A phenylalanine on a β-strand stands out among the threonines and serines of this site on a bacterial lipocalin-like domain-containing protein. The binder was a nanobody, numbered here sequentially along its chain, as is the target. All structures and outcomes below were computed, and none was confirmed by experiment.

Target sequence: MTNPLDGKYRITSTTSYQGPIEKRSDGETEIRDGKTSRIDDAKCKWTSTFEILNDNEVKMTSVADPTNSAIDFLLTAPDGTPTREVTTYVANLKLSRKGDDKIQMSGQIHYGSDVVFLTMRKIGP

Starting nanobody: QVQLVESGGRLVQTGGSLRLSCAASGDVSGILYMGWFRQAPGKEREFVAAIDWSDGTTYYADSVAGRFTISRDNAKNTVALQMNSLKPEDTAIYYCAAAAIDEDDELEFYWGQGTQVTVSS

The predicted pose of the binder on its target:
């Protein structure tokens, strides 16, 4: 099944967080069947799903699974609580489209006292 | 580059009100969000409020929701924070912040120098 958002994307992000572990996620990724998956530098597995809500909004649901991370690694839950549990983050992204080739999404994710602003720009099929 | 200049911080009594202002200058065409963070002595800097520059959608930390109102003046690239029902725990340095996308589609975070708000009993 093809999802309208499927394709290759460039992610850029910035954050208010200034702790010892960098949390920027700039790079390239693919959305296939409305999903993407990656493993971060802490070996935490991230699986995200993307649901178009209307012409201007996408719901992104991201699940972080720290099972394979170091024993002392902790995620920051949306409420700011440190945790080793599988954790879900939800963001509404603003969708900008100029045909199927010029898709951009932007939004913010809150982690306790901090925020990550991000953009995703489609760069290929 | 975006430059941010805050104003309006001062000493106020518990239950009082105060309005902070922040003017953006420089490469302001890429601003996606403007907002406020605060840092109390011995604490981490924390999110207070933000406004989406394109459509005016506002976001608030739970600790200030219903008491603070963020607003914008797009013609002057200015954001304001109206703070009502102030409490001693609102005492902090308040920082204006902006997230802006540059010509290379890279998102950058910009900070002002801060303005001190002190809420006395």
């Amino acid at each position: 099944m093809t999802n309208p958002l499927d394709g290759k994307y460039r992610i850029t992000s910035t954050t208010s967080y200034q702790g010892p572990i960098e949390k920027r996620s700039d790079g390239e990724t693919e959305i296939r069947d409305g999903k993407t998956s990656r493993i971060d530098d802490a070996k935490c597995k991230w699986t995200s799903t993307f649901e178009i809500l209307n012409d201007n909004e996408v719901k992104m649901t991201s699940v972080a699974d720290p099972t394979n991370s170091a024993i002392d690694f902790l995620l920051t839950a949306p409420d700011g609580t440190p945790t080793r549990e599988v954790t879900t983050y939800v963001a509404n992204l603003k969708l900008s489209r100029k045909g199927d080739d010029k898709i951009q999404m932007s939004g913010q994710i809150h982690y306790g006292s901090d925020v990550v602003f991000l953009t995703m720009r489609k760069i290929g099929p | 580059q975006v430059q941010l200049v805050e104003s309006g911080g001062r000493l106020v009594q518990t239950g009082g009100s105060l309005r902070l202002s922040c003017a953006a200058s420089g490469d302001v065409s890429g601003i996606l969000y403007m907002g406020w963070f605060r840092q109390a002595p011995g604490k981490e800097r924390e999110f207070v409020a933000a406004i989406d520059w394109s459509d005016g959608t506002t976001y608030y930390a739970d600790s200030v929701a219903g008491r603070f109102t963020i607003s914008r003046d797009n013609a002057k690239n200015t954001v304001a924070l109206q703070m009502n029902s102030l409490k001693p725990e609102d005492t902090a340095i308040y920082y204006c912040a902006a997230a802006a996308i540059d010509e290379d589609d890279e998102l950058e975070f910009y900070w002002g120098q801060g303005t001190q708000v002190t809420v006395s009993s």

Every replacement was made in the binder and compared with the best design so far.

## Trial 1: Leu32

The CDR1 replacement p.Leu32Phe lowered predicted affinity. Leucine had only grazed target Thr119, and the phenylalanine variant could not be placed reliably. The ring may have been too bulky, though so faint an original contact explains little.

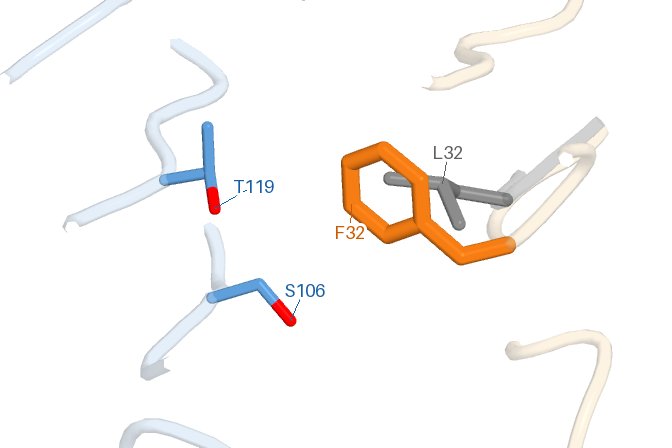
The p.Leu32Phe replacement near target Ser106 and Thr119, with the old side chain gray, the new one orange and target residues blue. In every panel, a dashed line is a polar contact in that particular model; some don't hold up in repeat predictions, and the text doesn't count them.

## Trial 2: Asp55

With p.Asp55Leu in CDR2, predicted affinity was far lower. Aspartate had formed a salt bridge with target Lys94, which leucine cannot do. No dependable pose emerged, suggesting that a hydrocarbon was a poor neighbour for this charge.

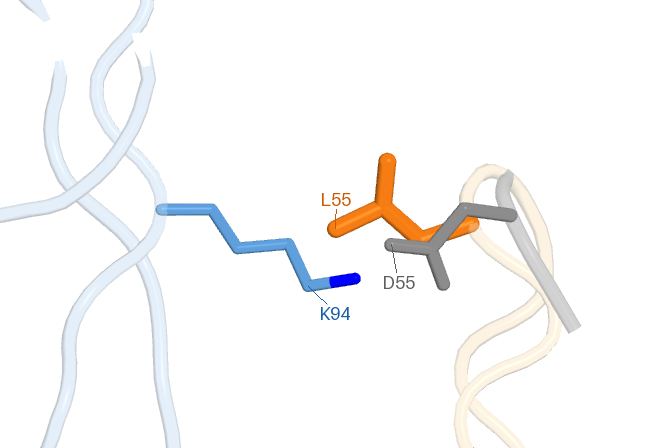
The p.Asp55Leu variant laid onto the earlier pose, beside target Lys94.

## Trial 3: Tyr33 and Asp105

Combining p.Tyr33Val in CDR1 with p.Asp105Gly in CDR3 gave much lower predicted affinity. The pair removed a ring that packed against target Phe117 and an acid that paired with target Arg121. Either loss could explain the uncertain pose that resulted.

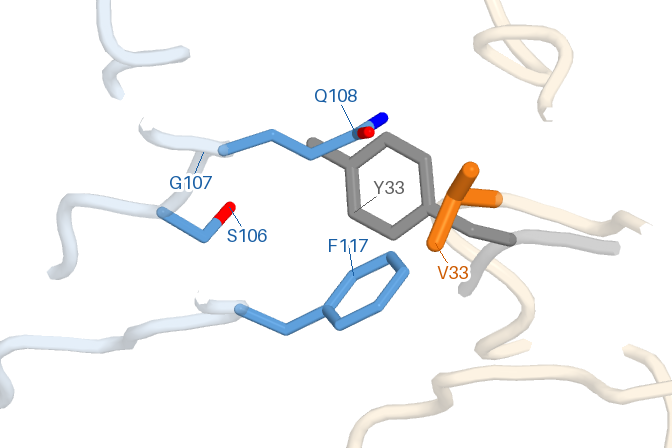
The p.Tyr33Val replacement with target Ser106, Gly107, Gln108 and Phe117.

## Trial 4: Tyr33 and Ala99

Predicted affinity fell steeply with p.Tyr33Phe and the CDR3 replacement p.Ala99Gly. Both original residues had rested against target Phe117, and the variant had no trustworthy pose. The missing hydroxyl, the missing methyl or glycine's flexibility may have been responsible.

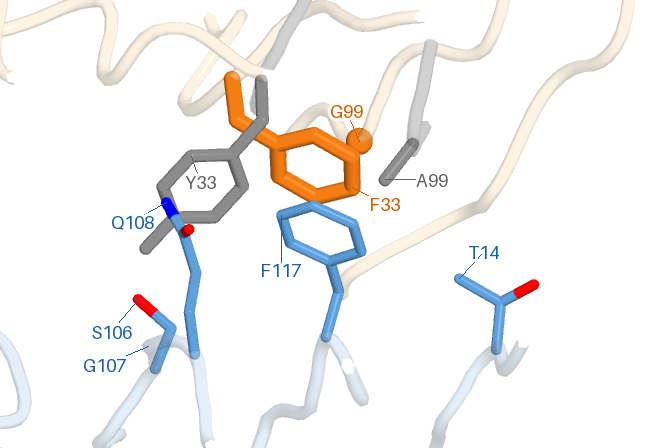
The p.Tyr33Phe and p.Ala99Gly replacements near target Thr14, Gly107 and Phe117.

## Trial 5: Asp52

In CDR2, p.Asp52Gly made predicted affinity far lower. Aspartate had both packed against target Lys94 and formed a salt bridge with it. Glycine offers neither interaction and can loosen a loop, which may be why no convincing pose was found.

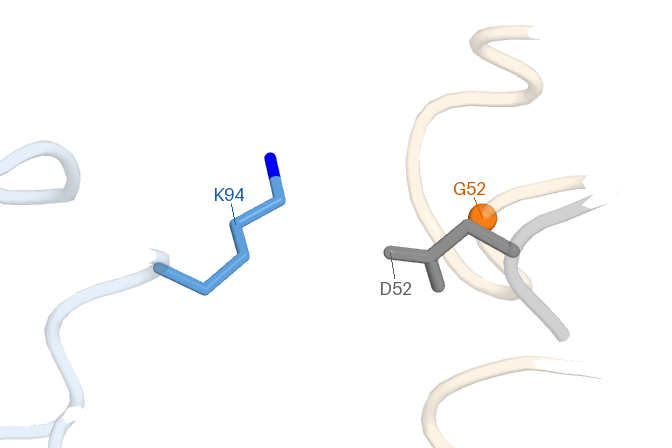
The p.Asp52Gly replacement beside target Lys94.

## Trial 6: Leu107

A large drop in predicted affinity followed p.Leu107Glu in CDR3. Leucine had lain against target Ser13, Thr14, Phe117 and Leu118, with its backbone hydrogen-bonded to target Thr12. The variant could not be positioned with confidence, plausibly because a carboxylate is costly to bury there.

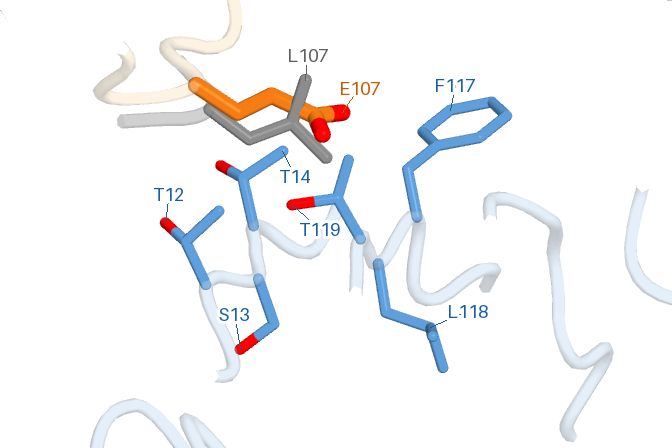
The p.Leu107Glu variant laid onto the earlier pose, near target Thr12, Thr14 and Phe117.

## Trial 7: Ala99 and Glu106

Together, p.Ala99Pro and p.Glu106Leu in CDR3 left predicted affinity about the same, and neither was kept. Proline still packed on target Phe117. Glutamate had hydrogen-bonded to target Thr12 but sat near the like charge of target Asp26, whereas leucine only brushed target Arg10 and Thr12. Losing a bond and relieving a repulsion may have cancelled out.

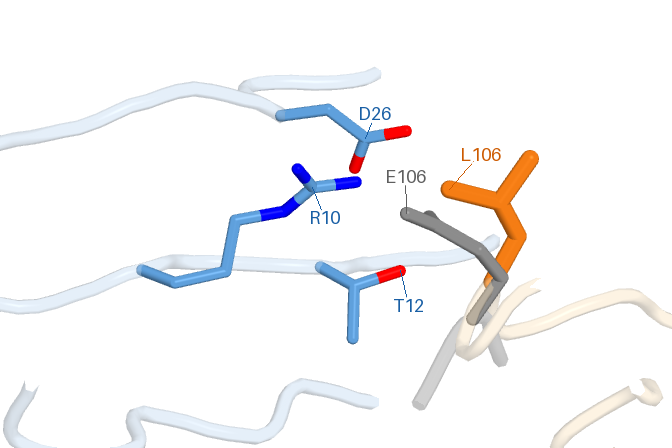
The p.Glu106Leu replacement with target Arg10, Thr12 and Asp26.

## Trial 8: Glu106 and Leu107

The pair p.Glu106Arg and p.Leu107Thr sharply lowered predicted affinity. Arginine reversed the charge of the residue that had bonded to target Thr12, while threonine shortened the side chain packed on target Phe117. Without a reliable pose, their effects could not be separated.

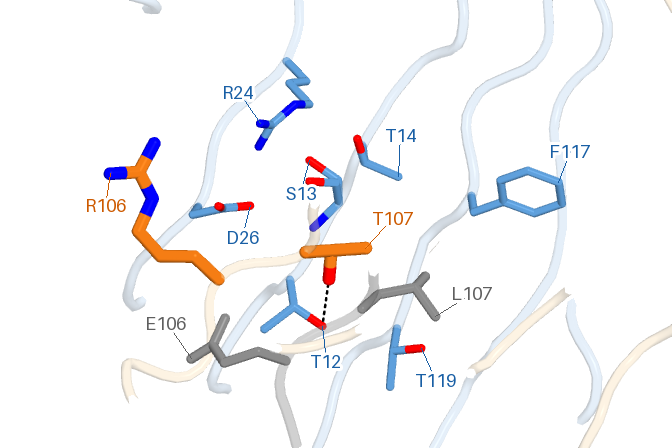
The p.Glu106Arg and p.Leu107Thr replacements near target Thr12, Arg24, Asp26 and Phe117.

## Trial 9: Met34

Predicted affinity was higher with p.Met34Ala in CDR1, which was carried forward. Neither residue touched the target consistently, but neighbouring binder Tyr33 gained a hydrogen bond to the backbone of target Gly107. The smaller side chain may have let the loop settle differently. The gain came even though target Lys94 lost its packing with binder Asp52 and its salt bridge with binder Asp55.

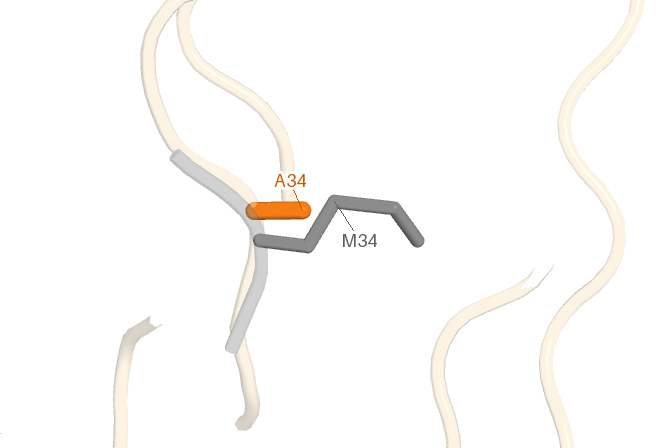
The p.Met34Ala replacement, with no target residue close enough to be drawn.

## Trial 10: Tyr59 and Glu108

Pairing p.Tyr59Phe in CDR2 with p.Glu108Asn in CDR3 raised predicted affinity, and both were retained. Phenylalanine packed on target Gln108 as tyrosine had. Binder Glu108 had formed a salt bridge with target Arg24, while asparagine merely skimmed target Thr14. These contacts did not account for the improvement, and neither replacement could be credited alone.

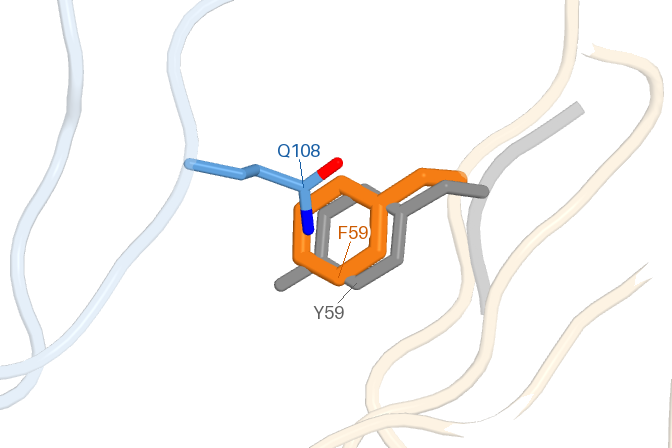
The p.Tyr59Phe replacement beside target Gln108.

## Trial 11: Asp52 and Asp105

With p.Asp52Gln and p.Asp105Gln, predicted affinity was much lower. Salt bridges to target Lys94 and Arg121 disappeared. Binder Gln52 still packed on the lysine, but binder Gln105 made only glancing contact with target Thr12 and Arg121. Polarity without charge was apparently insufficient at one or both positions.

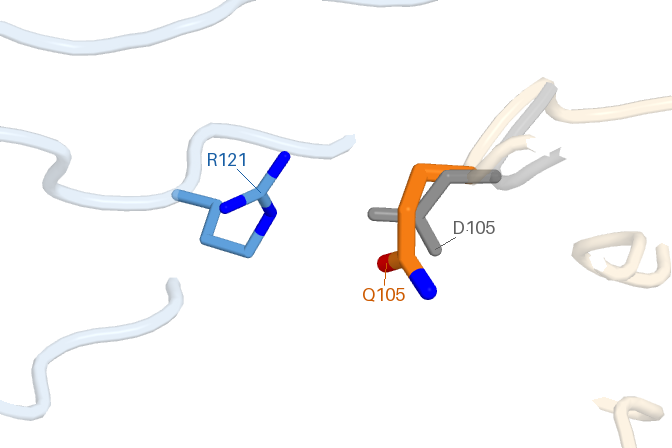
The p.Asp105Gln replacement beside target Arg121.

## Trial 12: Phe59 and Leu107

Predicted affinity dropped heavily with p.Phe59Tyr and p.Leu107Asn, and the pose became uncertain. Tyrosine had already been accommodated against target Gln108 in earlier designs. The likelier cause was therefore a short, polar amide taking the place of leucine against target Phe117 and Leu118.

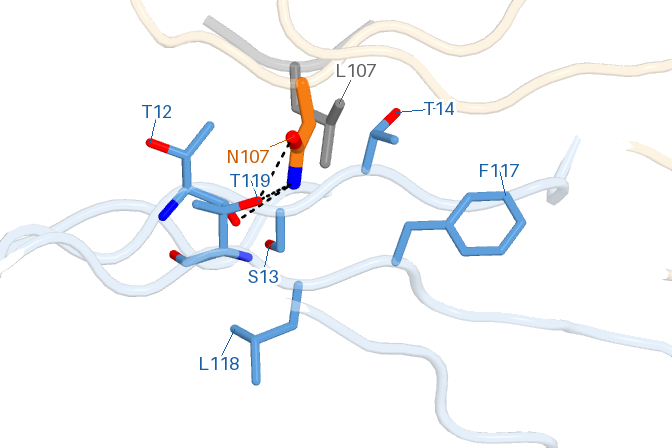
The p.Leu107Asn replacement near target Thr12, Thr14, Phe117 and Leu118.

## Trial 13: Leu107 and Asn108

Introducing p.Leu107Glu with p.Asn108Glu gave far lower predicted affinity. No credible pose remained. Binder position 108, which had scarcely met target Thr14, only regained its starting residue, so the charge replacing leucine beside target Phe117 was the main suspect, as in trial 6.

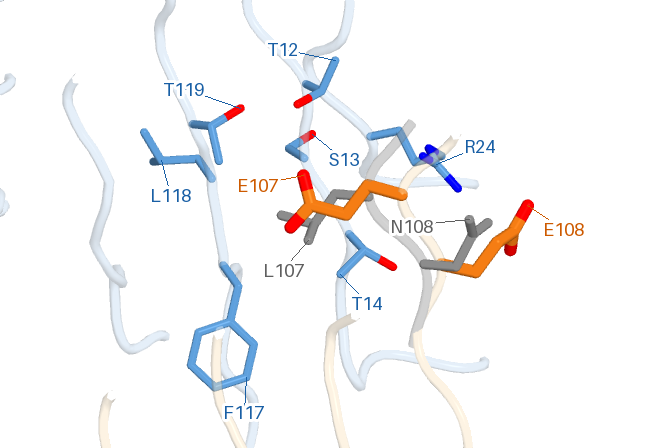
The p.Leu107Glu and p.Asn108Glu variant laid onto the earlier pose, near target Thr14, Arg24 and Phe117.

## Trial 14: Phe59 and Leu107

For p.Phe59Arg with p.Leu107Asp, predicted affinity was greatly reduced. The binder adopted a different pose, in which aspartate had no lasting target contact. Binder position 59 left target Gln108, and its arginine instead packed on target His110 and Val115 and hydrogen-bonded to the target Gly112 backbone. These contacts seemingly could not replace the original fit.

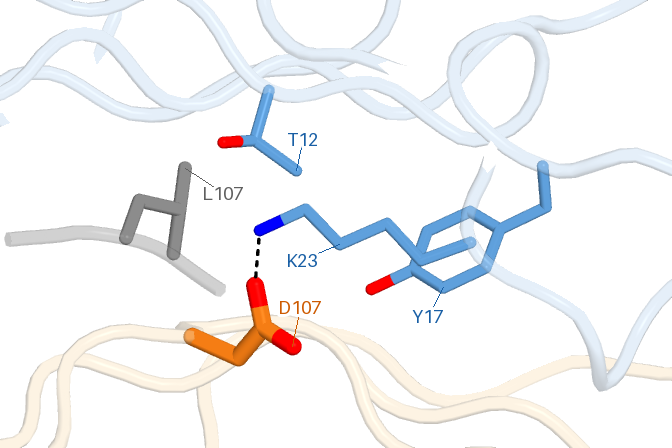
The p.Leu107Asp replacement, with the old binder laid onto the new pose, near target Thr12, Tyr17 and Lys23.

## Trial 15: Phe109

The CDR3 replacement p.Phe109Leu gave higher predicted affinity and joined the best design so far. Leucine kept the backbone hydrogen bond to target Thr14 and the packing on target Thr14, Ser16 and Phe117, but no longer reached target Thr15 or Val115. Binder framework Phe47 now packed on that valine, and binder Arg45 traded its hydrogen bond to target Gln18 for packing. A smaller hydrophobic residue may have let the framework sit more snugly.

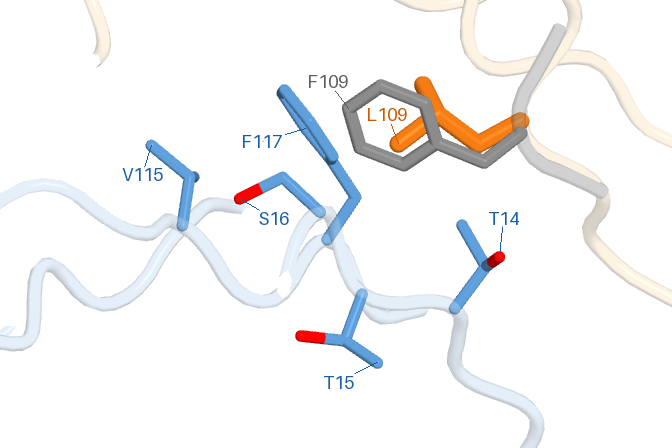
The p.Phe109Leu replacement with target Thr14, Thr15, Ser16, Val115 and Phe117.

## Trial 16: Ala99 and Asp104

Predicted affinity was essentially unchanged by p.Ala99Pro with p.Asp104Phe in CDR3, so neither was adopted. Proline again preserved packing on target Phe117, and binder position 104 had no steady target contact before or after. Binder Tyr33 lost its hydrogen bond to target Gly107 without an evident net cost.

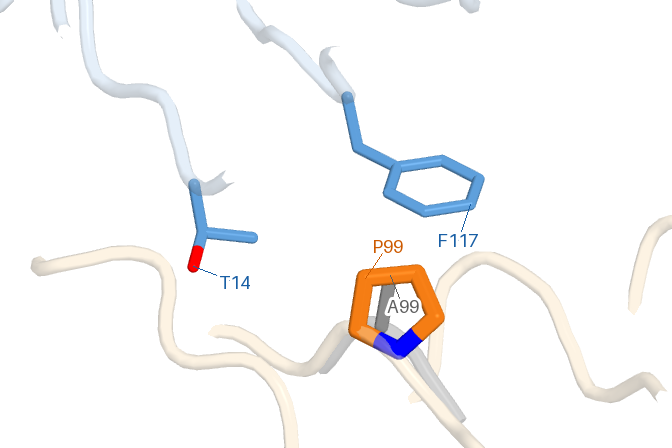
The p.Ala99Pro replacement near target Thr14 and Phe117.

## Trial 17: Glu106 and Leu107

The combination of p.Glu106Asn and p.Leu107Gln lowered predicted affinity. Glutamate had by now paired with target Arg10 as well as bonding to target Thr12, and asparagine only brushed them. Glutamine kept most of leucine's packing and hydrogen-bonded to target Thr119 and the Thr12 backbone, but lost target Leu118. Being uncharged and fairly long may have made it a less damaging substitute than the others.

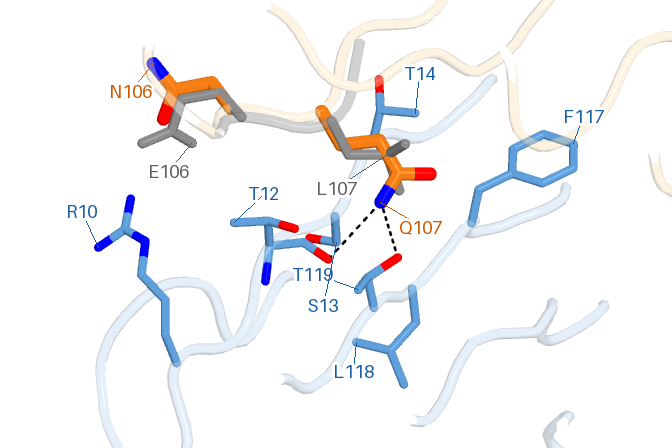
The p.Glu106Asn and p.Leu107Gln replacements near target Arg10, Thr12, Phe117 and Thr119.

## Trial 18: Phe59 and Leu109

Far lower predicted affinity resulted from p.Phe59Asp with p.Leu109Glu. Acids replaced the ring on target Gln108 and the leucine against target Thr14, Ser16 and Phe117, and the binder could not be placed reliably. Either charge may have been unwelcome on these uncharged surfaces.

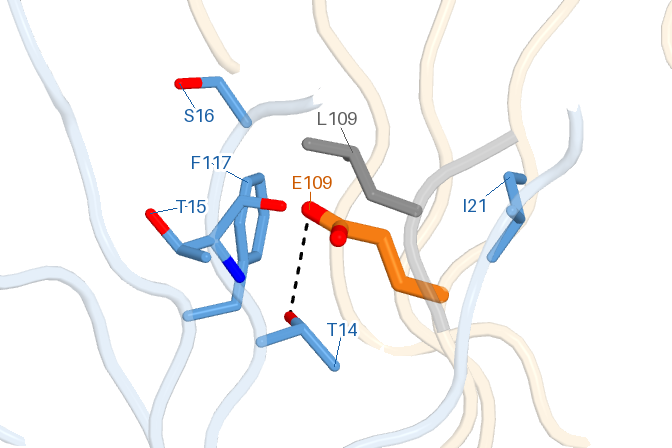
The p.Leu109Glu replacement near target Thr14, Ser16, Ile21 and Phe117.

## What the predictions favored

The best design overall came from trial 15 and carried p.Met34Ala, p.Tyr59Phe, p.Glu108Asn and p.Phe109Leu. Its interface was modelled with confidence, and its predicted affinity was far higher than at the start.

Final nanobody: QVQLVESGGRLVQTGGSLRLSCAASGDVSGILYAGWFRQAPGKEREFVAAIDWSDGTTFYADSVAGRFTISRDNAKNTVALQMNSLKPEDTAIYYCAAAAIDEDDELNLYWGQGTQVTVSS

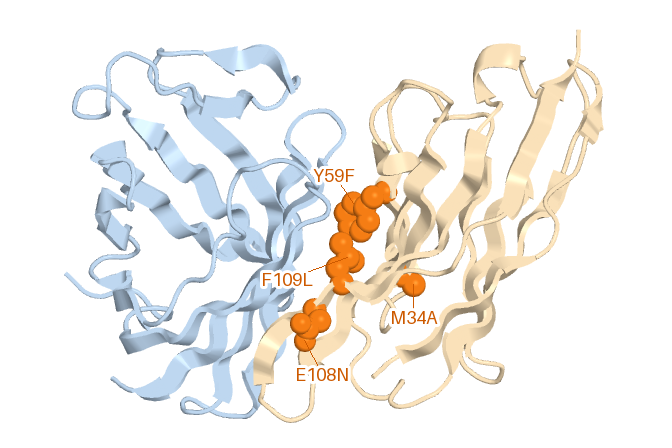
The final complex, with the target pale blue, the binder pale orange and side chains that differ from the start as orange spheres.

The predictions favored largely nonpolar packing around target Phe117, supplied by binder Tyr33, Ala99, Leu107 and Leu109. Leucine did best at 107 and outperformed phenylalanine at 109, and both leucines made backbone hydrogen bonds, to target Thr12 and Thr14 respectively. Proline appeared tolerable at binder position 99, while alanine at 34 helped without steady target contact. Binder Phe59 suited target Gln108, and framework Phe37, Phe47 and Trp111 together covered target Ser16, His110 and Val115.

Around this core, the predictions favored acids facing the target's basic residues: binder Asp52 and Asp55 for Lys94, and Asp105 for Arg121. Binder Glu106 paired with target Arg10 but seemed more negotiable.

They argued most clearly against polar or charged residues at binder position 107, removing the acids at 52 or 55, and phenylalanine at 32. Replacing Tyr33 or Asp105, or putting a charge at 59 or 109, also looked unfavorable, although those replacements were only tried alongside others.